The site on this BlaI/MecI/CopY family transcriptional regulator, from a Candidatus Bathyarchaeota archaeon, posed a mixed chemical problem. A strand offered backbone hydrogen bonds, while a neighbouring loop and helix presented hydrophobic side chains among charged ones. A nanobody had to cover the greasy surface without stranding polar groups away from water.

Target sequence: MSSLPFVLDPNKTGFEKVLQDYQIAALKVVWKSKDGGLTSRDVYLQSMEDLEGVRTISRASIINFLNSMCVEGVLSYVEETCKGGTRRRYSPVLNEEGYMKYIARSVIESLLKDFPEQTVEALRESSWLKSGRHFRALTITY

Starting nanobody: QVQLVESGGGLVQAGGSLRLSCAASGSISSYKGAGWYRQAPGKQRELVAAIINIGITNYADSVKGRFTLSRDNAKNTVYLQMNSLKPEDTAVYYCNVTPGRQYWGQGTQVTVSS

Modelled complex:
Amino acid sequence: MSSLPFVLDPNKTGFEKVLQDYQIAALKVVWKSKDGGLTSRDVYLQSMEDLEGVRTISRASIINFLNSMCVEGVLSYVEETCKGGTRRRYSPVLNEEGYMKYIARSVIESLLKDFPEQTVEALRESSWLKSGRHFRALTITY
Amino acid sequence: QVQLVESGGGLVQAGGSLRLSCAASGSISSYKGAGWYRQAPGKQRELVAAIINIGITNYADSVKGRFTLSRDNAKNTVYLQMNSLKPEDTAVYYCNVTPGRQYWGQGTQVTVSS
């Protein structure tokens, strides 16, 4: 059976549905990076600035999160030489919009696997989709 | 080791089209992502388009609507269809696959003349 790559909390909003605050900060830092990606130290320092006054986080928590995102395919890394060995430099595979699609696709595919007919019916009957408030025209392929 | 071979680059006039291909070989049983990056002279390498194994794609704003990324998993090949090419698209295009760690091809030159 496939499992979701994250835990979904439907009572949360935005990225907090699937990520903690420091993880959101770390991803946004990597997404804002222009070229070449960022080391874990870069991500840590910038995330701490963005979380000013919210809470402190360990550098290990940042490293573990970045590596888990590489396992999921959301981020990737290169190894580069530095004093004392090697270090990882992290870059986005998915940008922010791509990650939103990743969350939605993962949840929908998980539901389709176990409840295919009910999931399709729920989508067809969704009042949110029928209202069209925040959607462009949808393309439906048979 | 993963080896990547890009092809399909060349010289084309503005408004024209090219299709880039990237064939991956080696011992990777699966990879999480693949994509195309480009680097113009004197500029830093930038993401053009990426796809992950569940089919999610994303594009740089500068190429949306003109470029289409596709993937043939049976052939371990990623394609970039480039339409409505502009001189600003002139660059070396690099294929990338990421089973976590990034693997890169040698690059293929695309030159768009005005």

Every structure here was computed, and every verdict on binding was a prediction from a modelled interface, not a measurement. Residues are numbered sequentially along each chain, without an antibody scheme.

At the start, the binder's CDR2 laid Ile52, Ile54 and Ile56 across the target's Leu94, Tyr102 and Arg105. CDR3 paired with the backbone of target Tyr77, and framework Lys64 formed a salt bridge with target Glu97. Each candidate was made from, and compared with, the baseline, meaning the best design so far.

## Candidate 1

Mutating Ile52 to Arg and Ile54 to Arg likely made the nanobody a far looser binder. The isoleucines had both rested on target Tyr102, and without them no reliable pose emerged. Two long cations probably suited neither that hydrophobic surface nor the nearby target Arg105. The baseline stood.

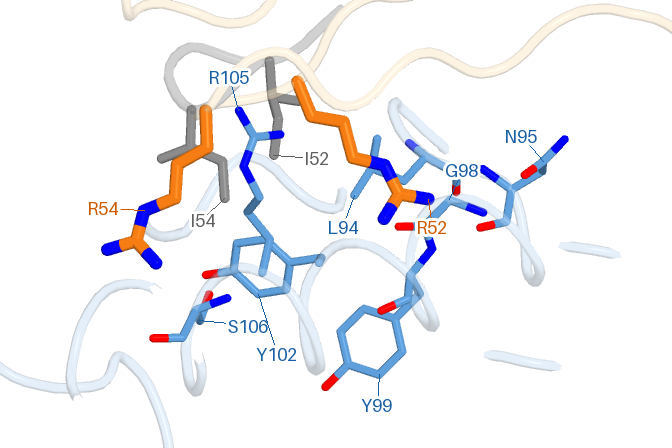
Ile52 to Arg and Ile54 to Arg on the earlier pose, with old side chains gray, new ones orange, and target residues, including Leu94, Tyr102 and Arg105, blue. Here and below, any dashes link polar atoms that lie close in one sampled model; a bond that most other predictions lack is treated as absent in the text.

## Candidate 2

In the model, Ile52 to Tyr with Asn58 to Ile left the nanobody much worse at binding, and both were dropped. Binder Asn58 had hydrogen-bonded to the backbone of target Asn95, which an isoleucine side chain cannot do, and tyrosine may have crowded target Leu94. The complex could not be modelled confidently.

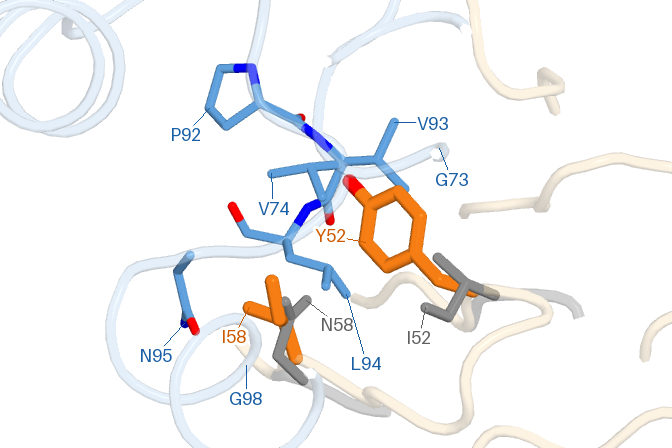
Ile52 to Tyr and Asn58 to Ile, laid onto the earlier pose near target Leu94 and Asn95.

## Candidate 3

Predicted binding improved with Arg101 to Gln and Gln102 to Leu. This CDR3 pair gave up a salt bridge to target Glu79 and a hydrogen bond to target Ser76. Binder Leu102 still lay along the target strand from Ser76 to Val78 and kept the backbone bond to Tyr77, while binder Leu47 and Asn58 gained contacts with target Val93. Leucine plausibly made a better neighbour for Val78, though this candidate could not separate the mutations. Both entered the baseline.

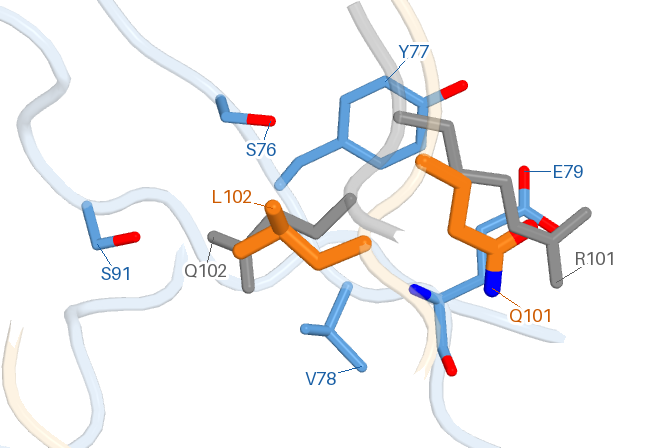
Arg101 to Gln and Gln102 to Leu beside target Ser76, Tyr77, Val78 and Glu79.

## Candidate 4

When the binder took on Lys32 to Arg and Leu102 to Thr, its predicted engagement was severely impaired. CDR1's Lys32 had hydrogen-bonded to the backbone of target Val71, and binder Leu102 had covered target Val78. Threonine offers less hydrophobic surface and arginine a broader head, but with no trustworthy pose, either could have been responsible. Neither was kept.

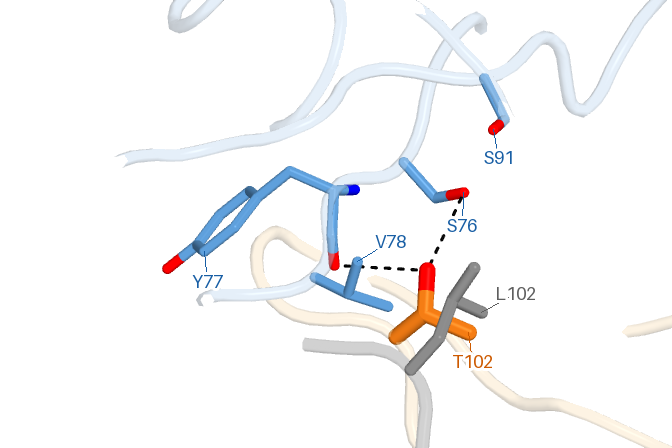
Leu102 to Thr near target Ser76, Tyr77 and Val78.

## Candidate 5

Once Thr98 to Val and Pro99 to Leu were in CDR3, predicted affinity was higher, and both were carried forward. Binder Thr98 had touched target Gly73, whereas valine, with a methyl replacing the hydroxyl, met target Ser76 and Val93. Leu99 lost the proline's contact with target Val71 and found no lasting partner. Binder Ile52 regained target Tyr102, although hydrogen bonds from binder Lys32 and Gly100 were lost. Better hydrophobic packing or a freer loop might explain the gain.

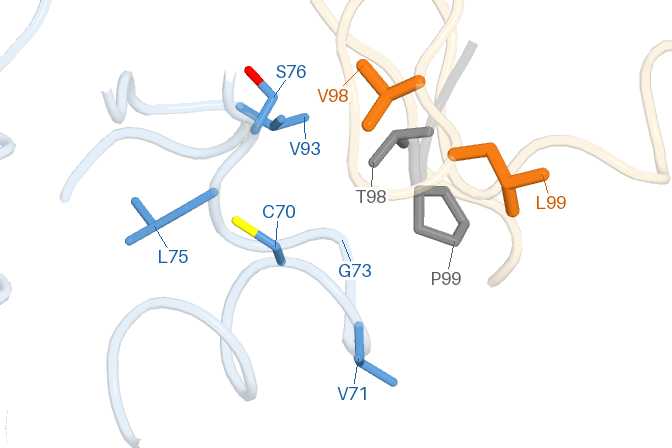
Thr98 to Val and Pro99 to Leu near target Val71, Ser76 and Val93.

## Candidate 6

Ile54 to Leu likely made the binder neither tighter nor looser, so isoleucine stayed. Either isomer sat against target Tyr102 and Arg105 and bonded to Arg105 through its backbone. This CDR2 position seemed indifferent to where its side chain branched.

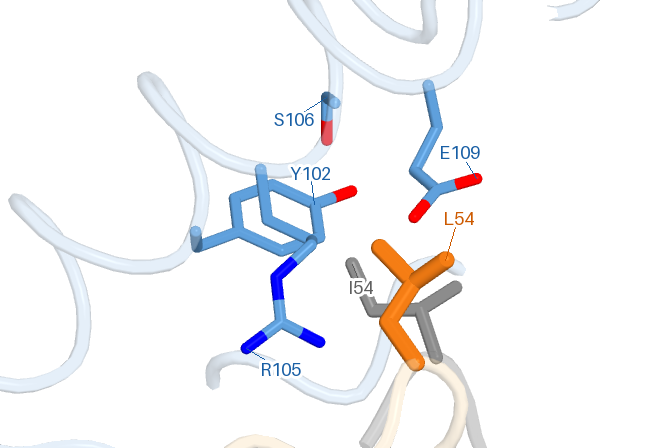
Ile54 to Leu beside target Tyr102 and Arg105.

## Candidate 7

In the model, Ile56 to Leu appeared to leave the nanobody far worse at binding, and it was discarded. This CDR2 isoleucine had nestled among Gly98, Lys101, Tyr102 and Arg105 of the target helix, and leucine gave no convincing pose. Since the two are similarly hydrophobic, shape was the probable cause: the hollow over a helical glycine may suit isoleucine's branching.

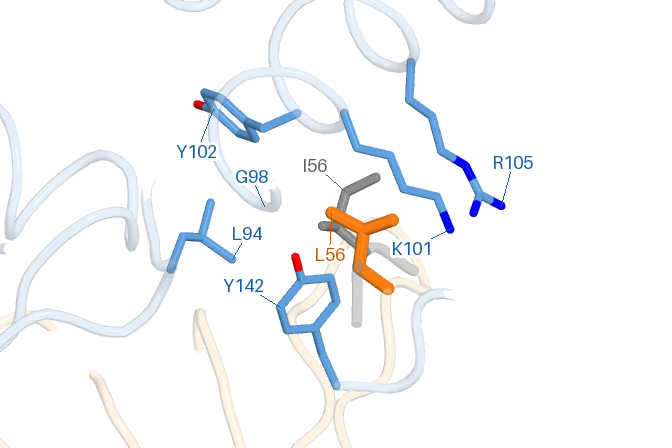
Ile56 to Leu among target Gly98, Lys101, Tyr102 and Arg105.

## Candidate 8

Computed binding worsened sharply with Ile52 to Phe and Ile56 to Leu, leaving the baseline unchanged. The isoleucines had together spanned target Leu94 and the adjoining helix, and the variant could not be placed reliably. Leu56 had already been damaging alone, so this said little about phenylalanine.

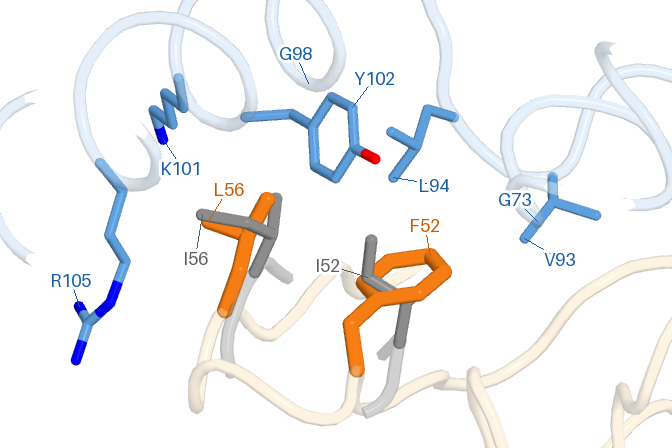
Ile52 to Phe and Ile56 to Leu near target Leu94, Gly98 and Tyr102.

## Candidate 9

With Tyr31 to Ala, the binder's engagement was predicted to be impaired, and tyrosine was retained. Neither residue at this CDR1 position touched the target consistently, yet the pose shifted. Binder Lys32 gained a salt bridge to target Glu72, while binder Ala50 and Ile56 left target Val93 and Gly98, respectively. The tyrosine may have supported the binder's own loops.

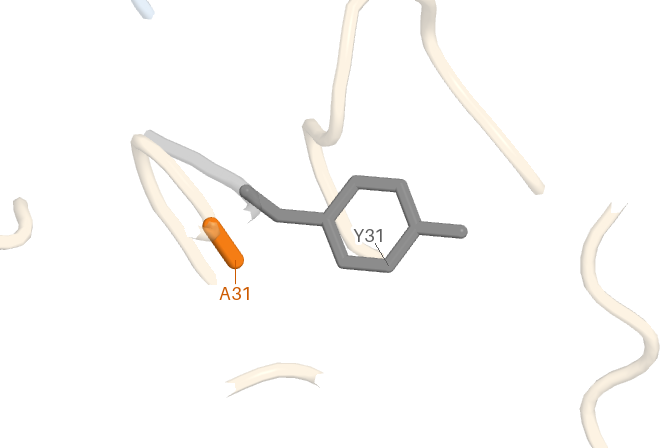
Tyr31 to Ala, with the old binder laid onto the new pose and no target residue close enough to draw.

## Candidate 10

With Ile52 to Leu and Ile56 to Leu in the sequence, expected affinity was much lower, and neither was adopted. CDR2's fit against target Leu94 and Tyr102 gave way to an uncertain placement. Conserving size and greasiness was apparently insufficient, though Leu56 alone could account for the loss.

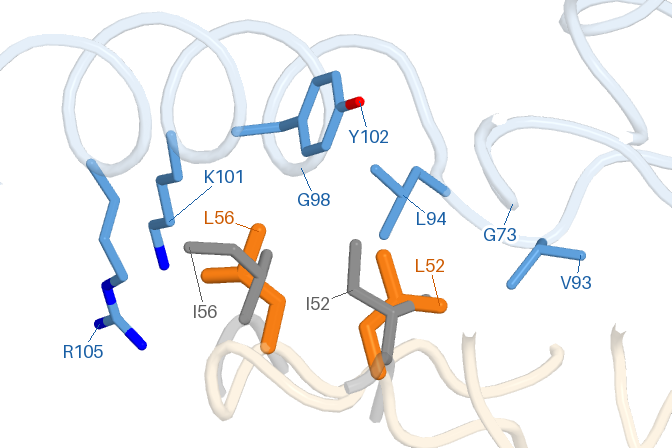
Ile52 to Leu and Ile56 to Leu near target Leu94, Tyr102 and Arg105.

## Candidate 11

Ile54 to Tyr likely made a far looser binder than the baseline, which stood. Isoleucine had leaned on target Tyr102 and Arg105, but tyrosine yielded no dependable complex. Given that leucine was tolerated, the larger, rigid ring or its hydroxyl probably did not fit there.

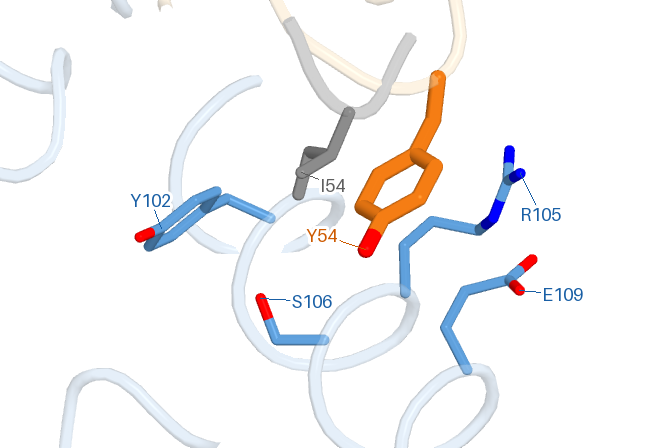
Ile54 to Tyr near target Tyr102, Arg105 and Glu109.

## Candidate 12

In the model, Gln101 to Arg left the nanobody no better or worse at binding, so glutamine remained. Arginine kept the contact with target Tyr77 and restored the salt bridge to Glu79, while binder Tyr59 lost a backbone hydrogen bond to target Asn95. This neutral reversion suggested that Leu102 had supplied the gain in candidate 3.

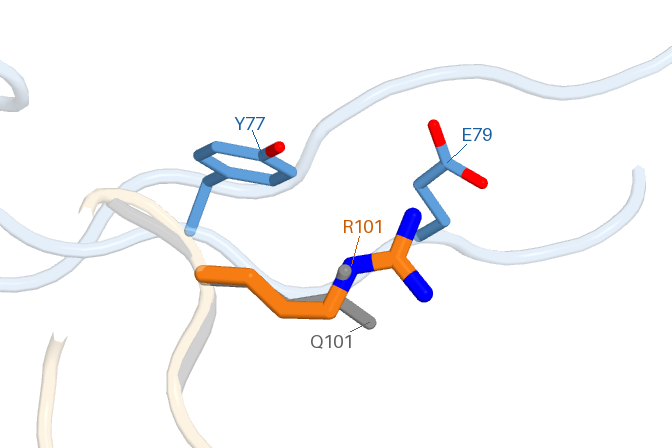
Gln101 to Arg beside target Tyr77 and Glu79.

## Candidate 13

Predicted binding worsened greatly with Lys32 to His and Leu102 to Phe, and both were set aside. Binder His32 settled on target Val71, which lysine had only grazed. Phe102 spread beyond the leucine's contacts to target Ser76, Ser91 and Val93, but binder Gly100 lost its backbone bond to target Tyr77. The ring may have disturbed the strand pairing, although the contacts did not explain so large a loss.

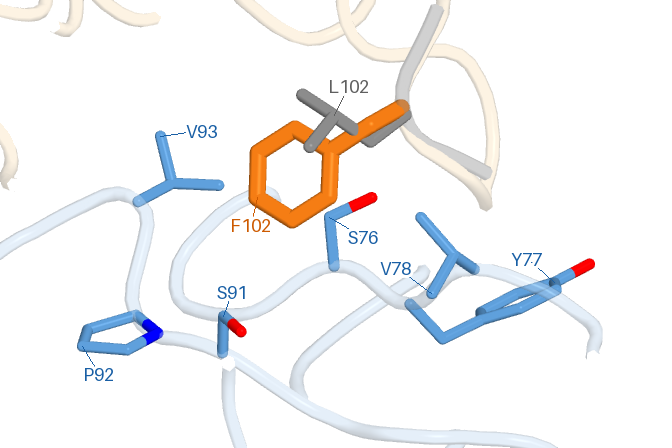
Leu102 to Phe near target Ser76, Tyr77, Val78, Ser91 and Val93.

## Candidate 14

When the binder took on Asn53 to Asp, its modelled engagement was enhanced, and the mutation joined the baseline. Neither residue at this CDR2 position held a persistent target contact, so the contacts offered no explanation. The negative charge might have complemented target Lys101 and Arg105 at a distance, or steadied the loop.

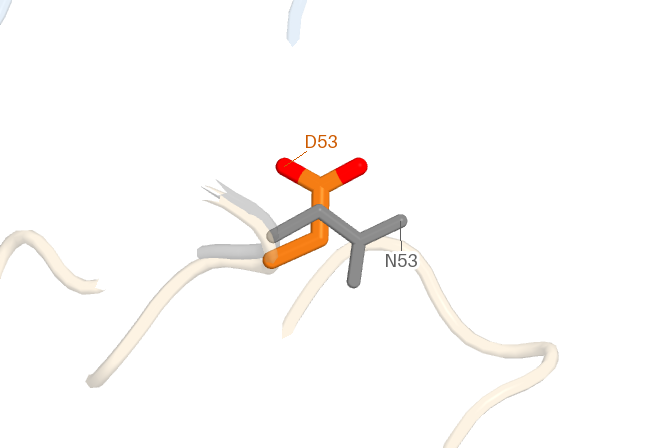
Asn53 to Asp, with no target residue near enough to draw.

## Candidate 15

Once Gln101 to Arg was placed in this new baseline, predicted affinity was essentially unchanged, and glutamine again stayed. Both side chains rested on target Tyr77, and this time arginine formed no salt bridge. Charge here seemed to matter little.

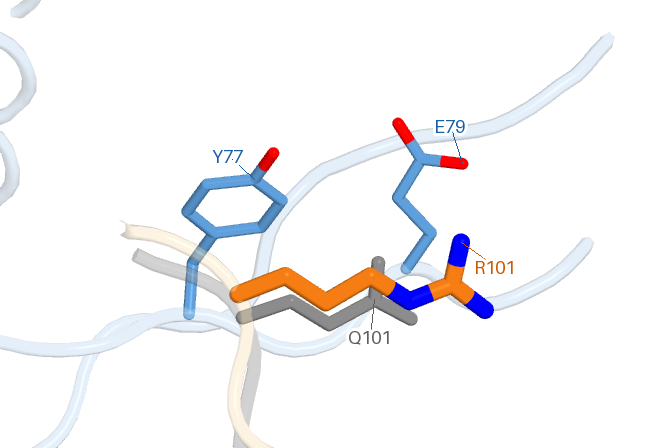
Gln101 to Arg near target Tyr77 and Glu79.

## Candidate 16

Ser29 to Ala with Ile52 to Phe likely made a much looser binder, and the pair was dropped. No credible pose was found. CDR1's Ser29 had made no regular target contact, whereas Ile52 had sat against target Leu94 and Tyr102, making phenylalanine the likelier, though unproven, cause.

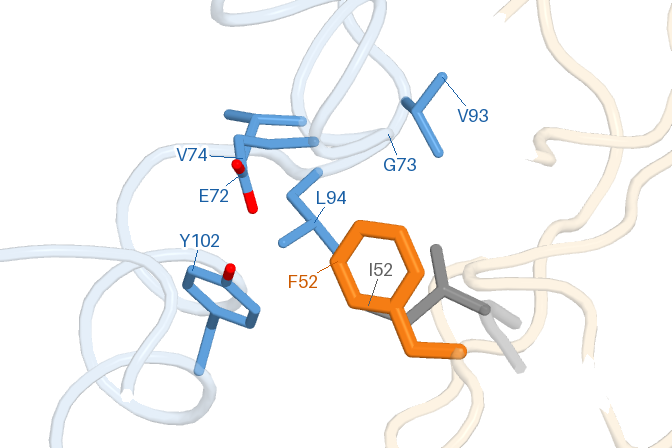
Ile52 to Phe near target Val93, Leu94 and Tyr102.

## Candidate 17

In the model, Ile52 to Phe and Thr57 to Leu left the nanobody far worse at binding, and the baseline held. The variant's position on the target was unresolved. Binder Thr57 had bonded to target Lys101 through its backbone, which leucine could in principle preserve, so suspicion again fell on the ring crowding target Leu94.

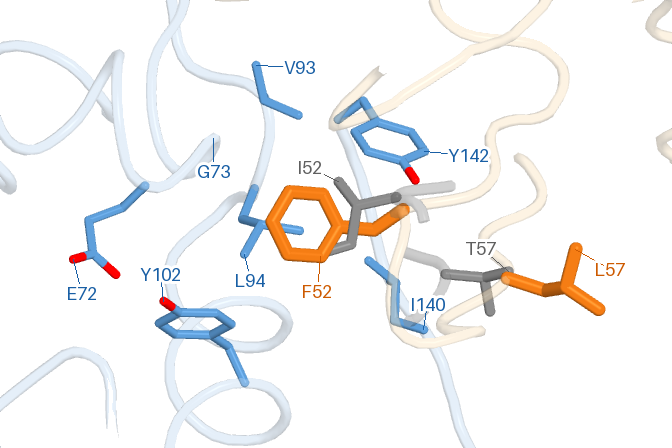
Ile52 to Phe and Thr57 to Leu with target Leu94, Tyr102 and Tyr142.

## Candidate 18

Computed binding worsened steeply with Tyr31 to Ala and Ile52 to Phe, and neither was kept. Binder Ala31 stayed clear of the target, and in a shifted pose Phe52 touched target Gly73, Val93 and Leu94 but not Tyr102. Binder Ala50 and Ile56 lost the same contacts as in candidate 9. Ala31 alone had cost less on that earlier baseline, suggesting that phenylalanine added harm.

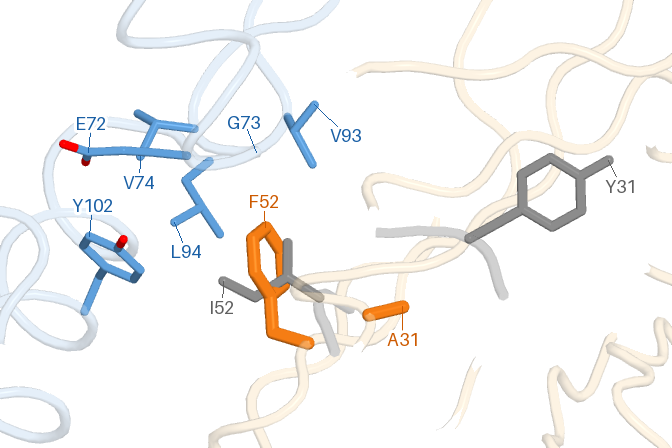
Tyr31 to Ala and Ile52 to Phe, with target Gly73, Val93, Leu94 and Tyr102.

## What the predictions favored

The best design was candidate 14, predicted to bind far better than the start, with moderate confidence in its modelled interface. It carried Asn53 to Asp, Thr98 to Val, Pro99 to Leu, Arg101 to Gln and Gln102 to Leu.

Final sequence: QVQLVESGGGLVQAGGSLRLSCAASGSISSYKGAGWYRQAPGKQRELVAAIIDIGITNYADSVKGRFTLSRDNAKNTVYLQMNSLKPEDTAVYYCNVVLGQLYWGQGTQVTVSS

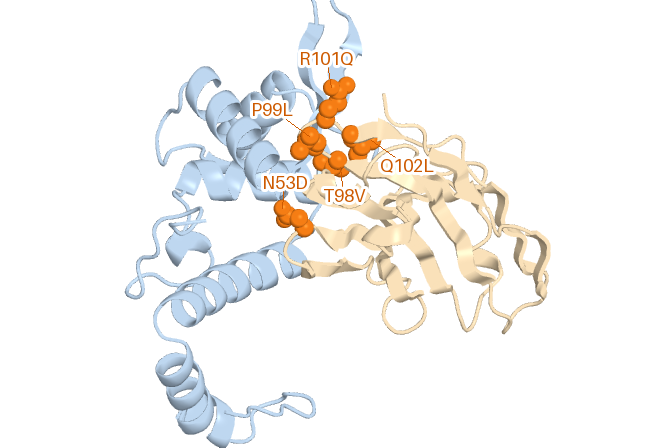
The final complex, with the target pale blue, the binder pale orange and side chains that differ from the start as orange spheres.

In CDR2, the predictions favored compact aliphatic side chains: Ile52 against target Leu94 and Tyr102, isoleucine or leucine at binder position 54, and Ile56 over target Gly98. Around that core, the binder retained hydrogen bonds from Asn58 and Tyr59 to target Asn95, and the Lys64 salt bridge to target Glu97. Aspartate was preferred at binder position 53 and tyrosine at 31, although neither bore directly on the target.

In CDR3, they favored backbone pairing of Gly100 and Leu102 with target Tyr77, supported by modest hydrophobic side chains: Val98, introduced alongside Leu99, on target Val93, and Leu102 on target Val78. Binder position 101 accepted glutamine or arginine.

The clearest things to avoid in the binder were Leu56, Tyr54 and Ala31, each unfavorable alone. Every replacement of Ile52, and threonine or phenylalanine at binder position 102, also fared badly, though always alongside another mutation. Overall, the predictions favored side chains of fitting shape over extra bulk or an extra salt bridge.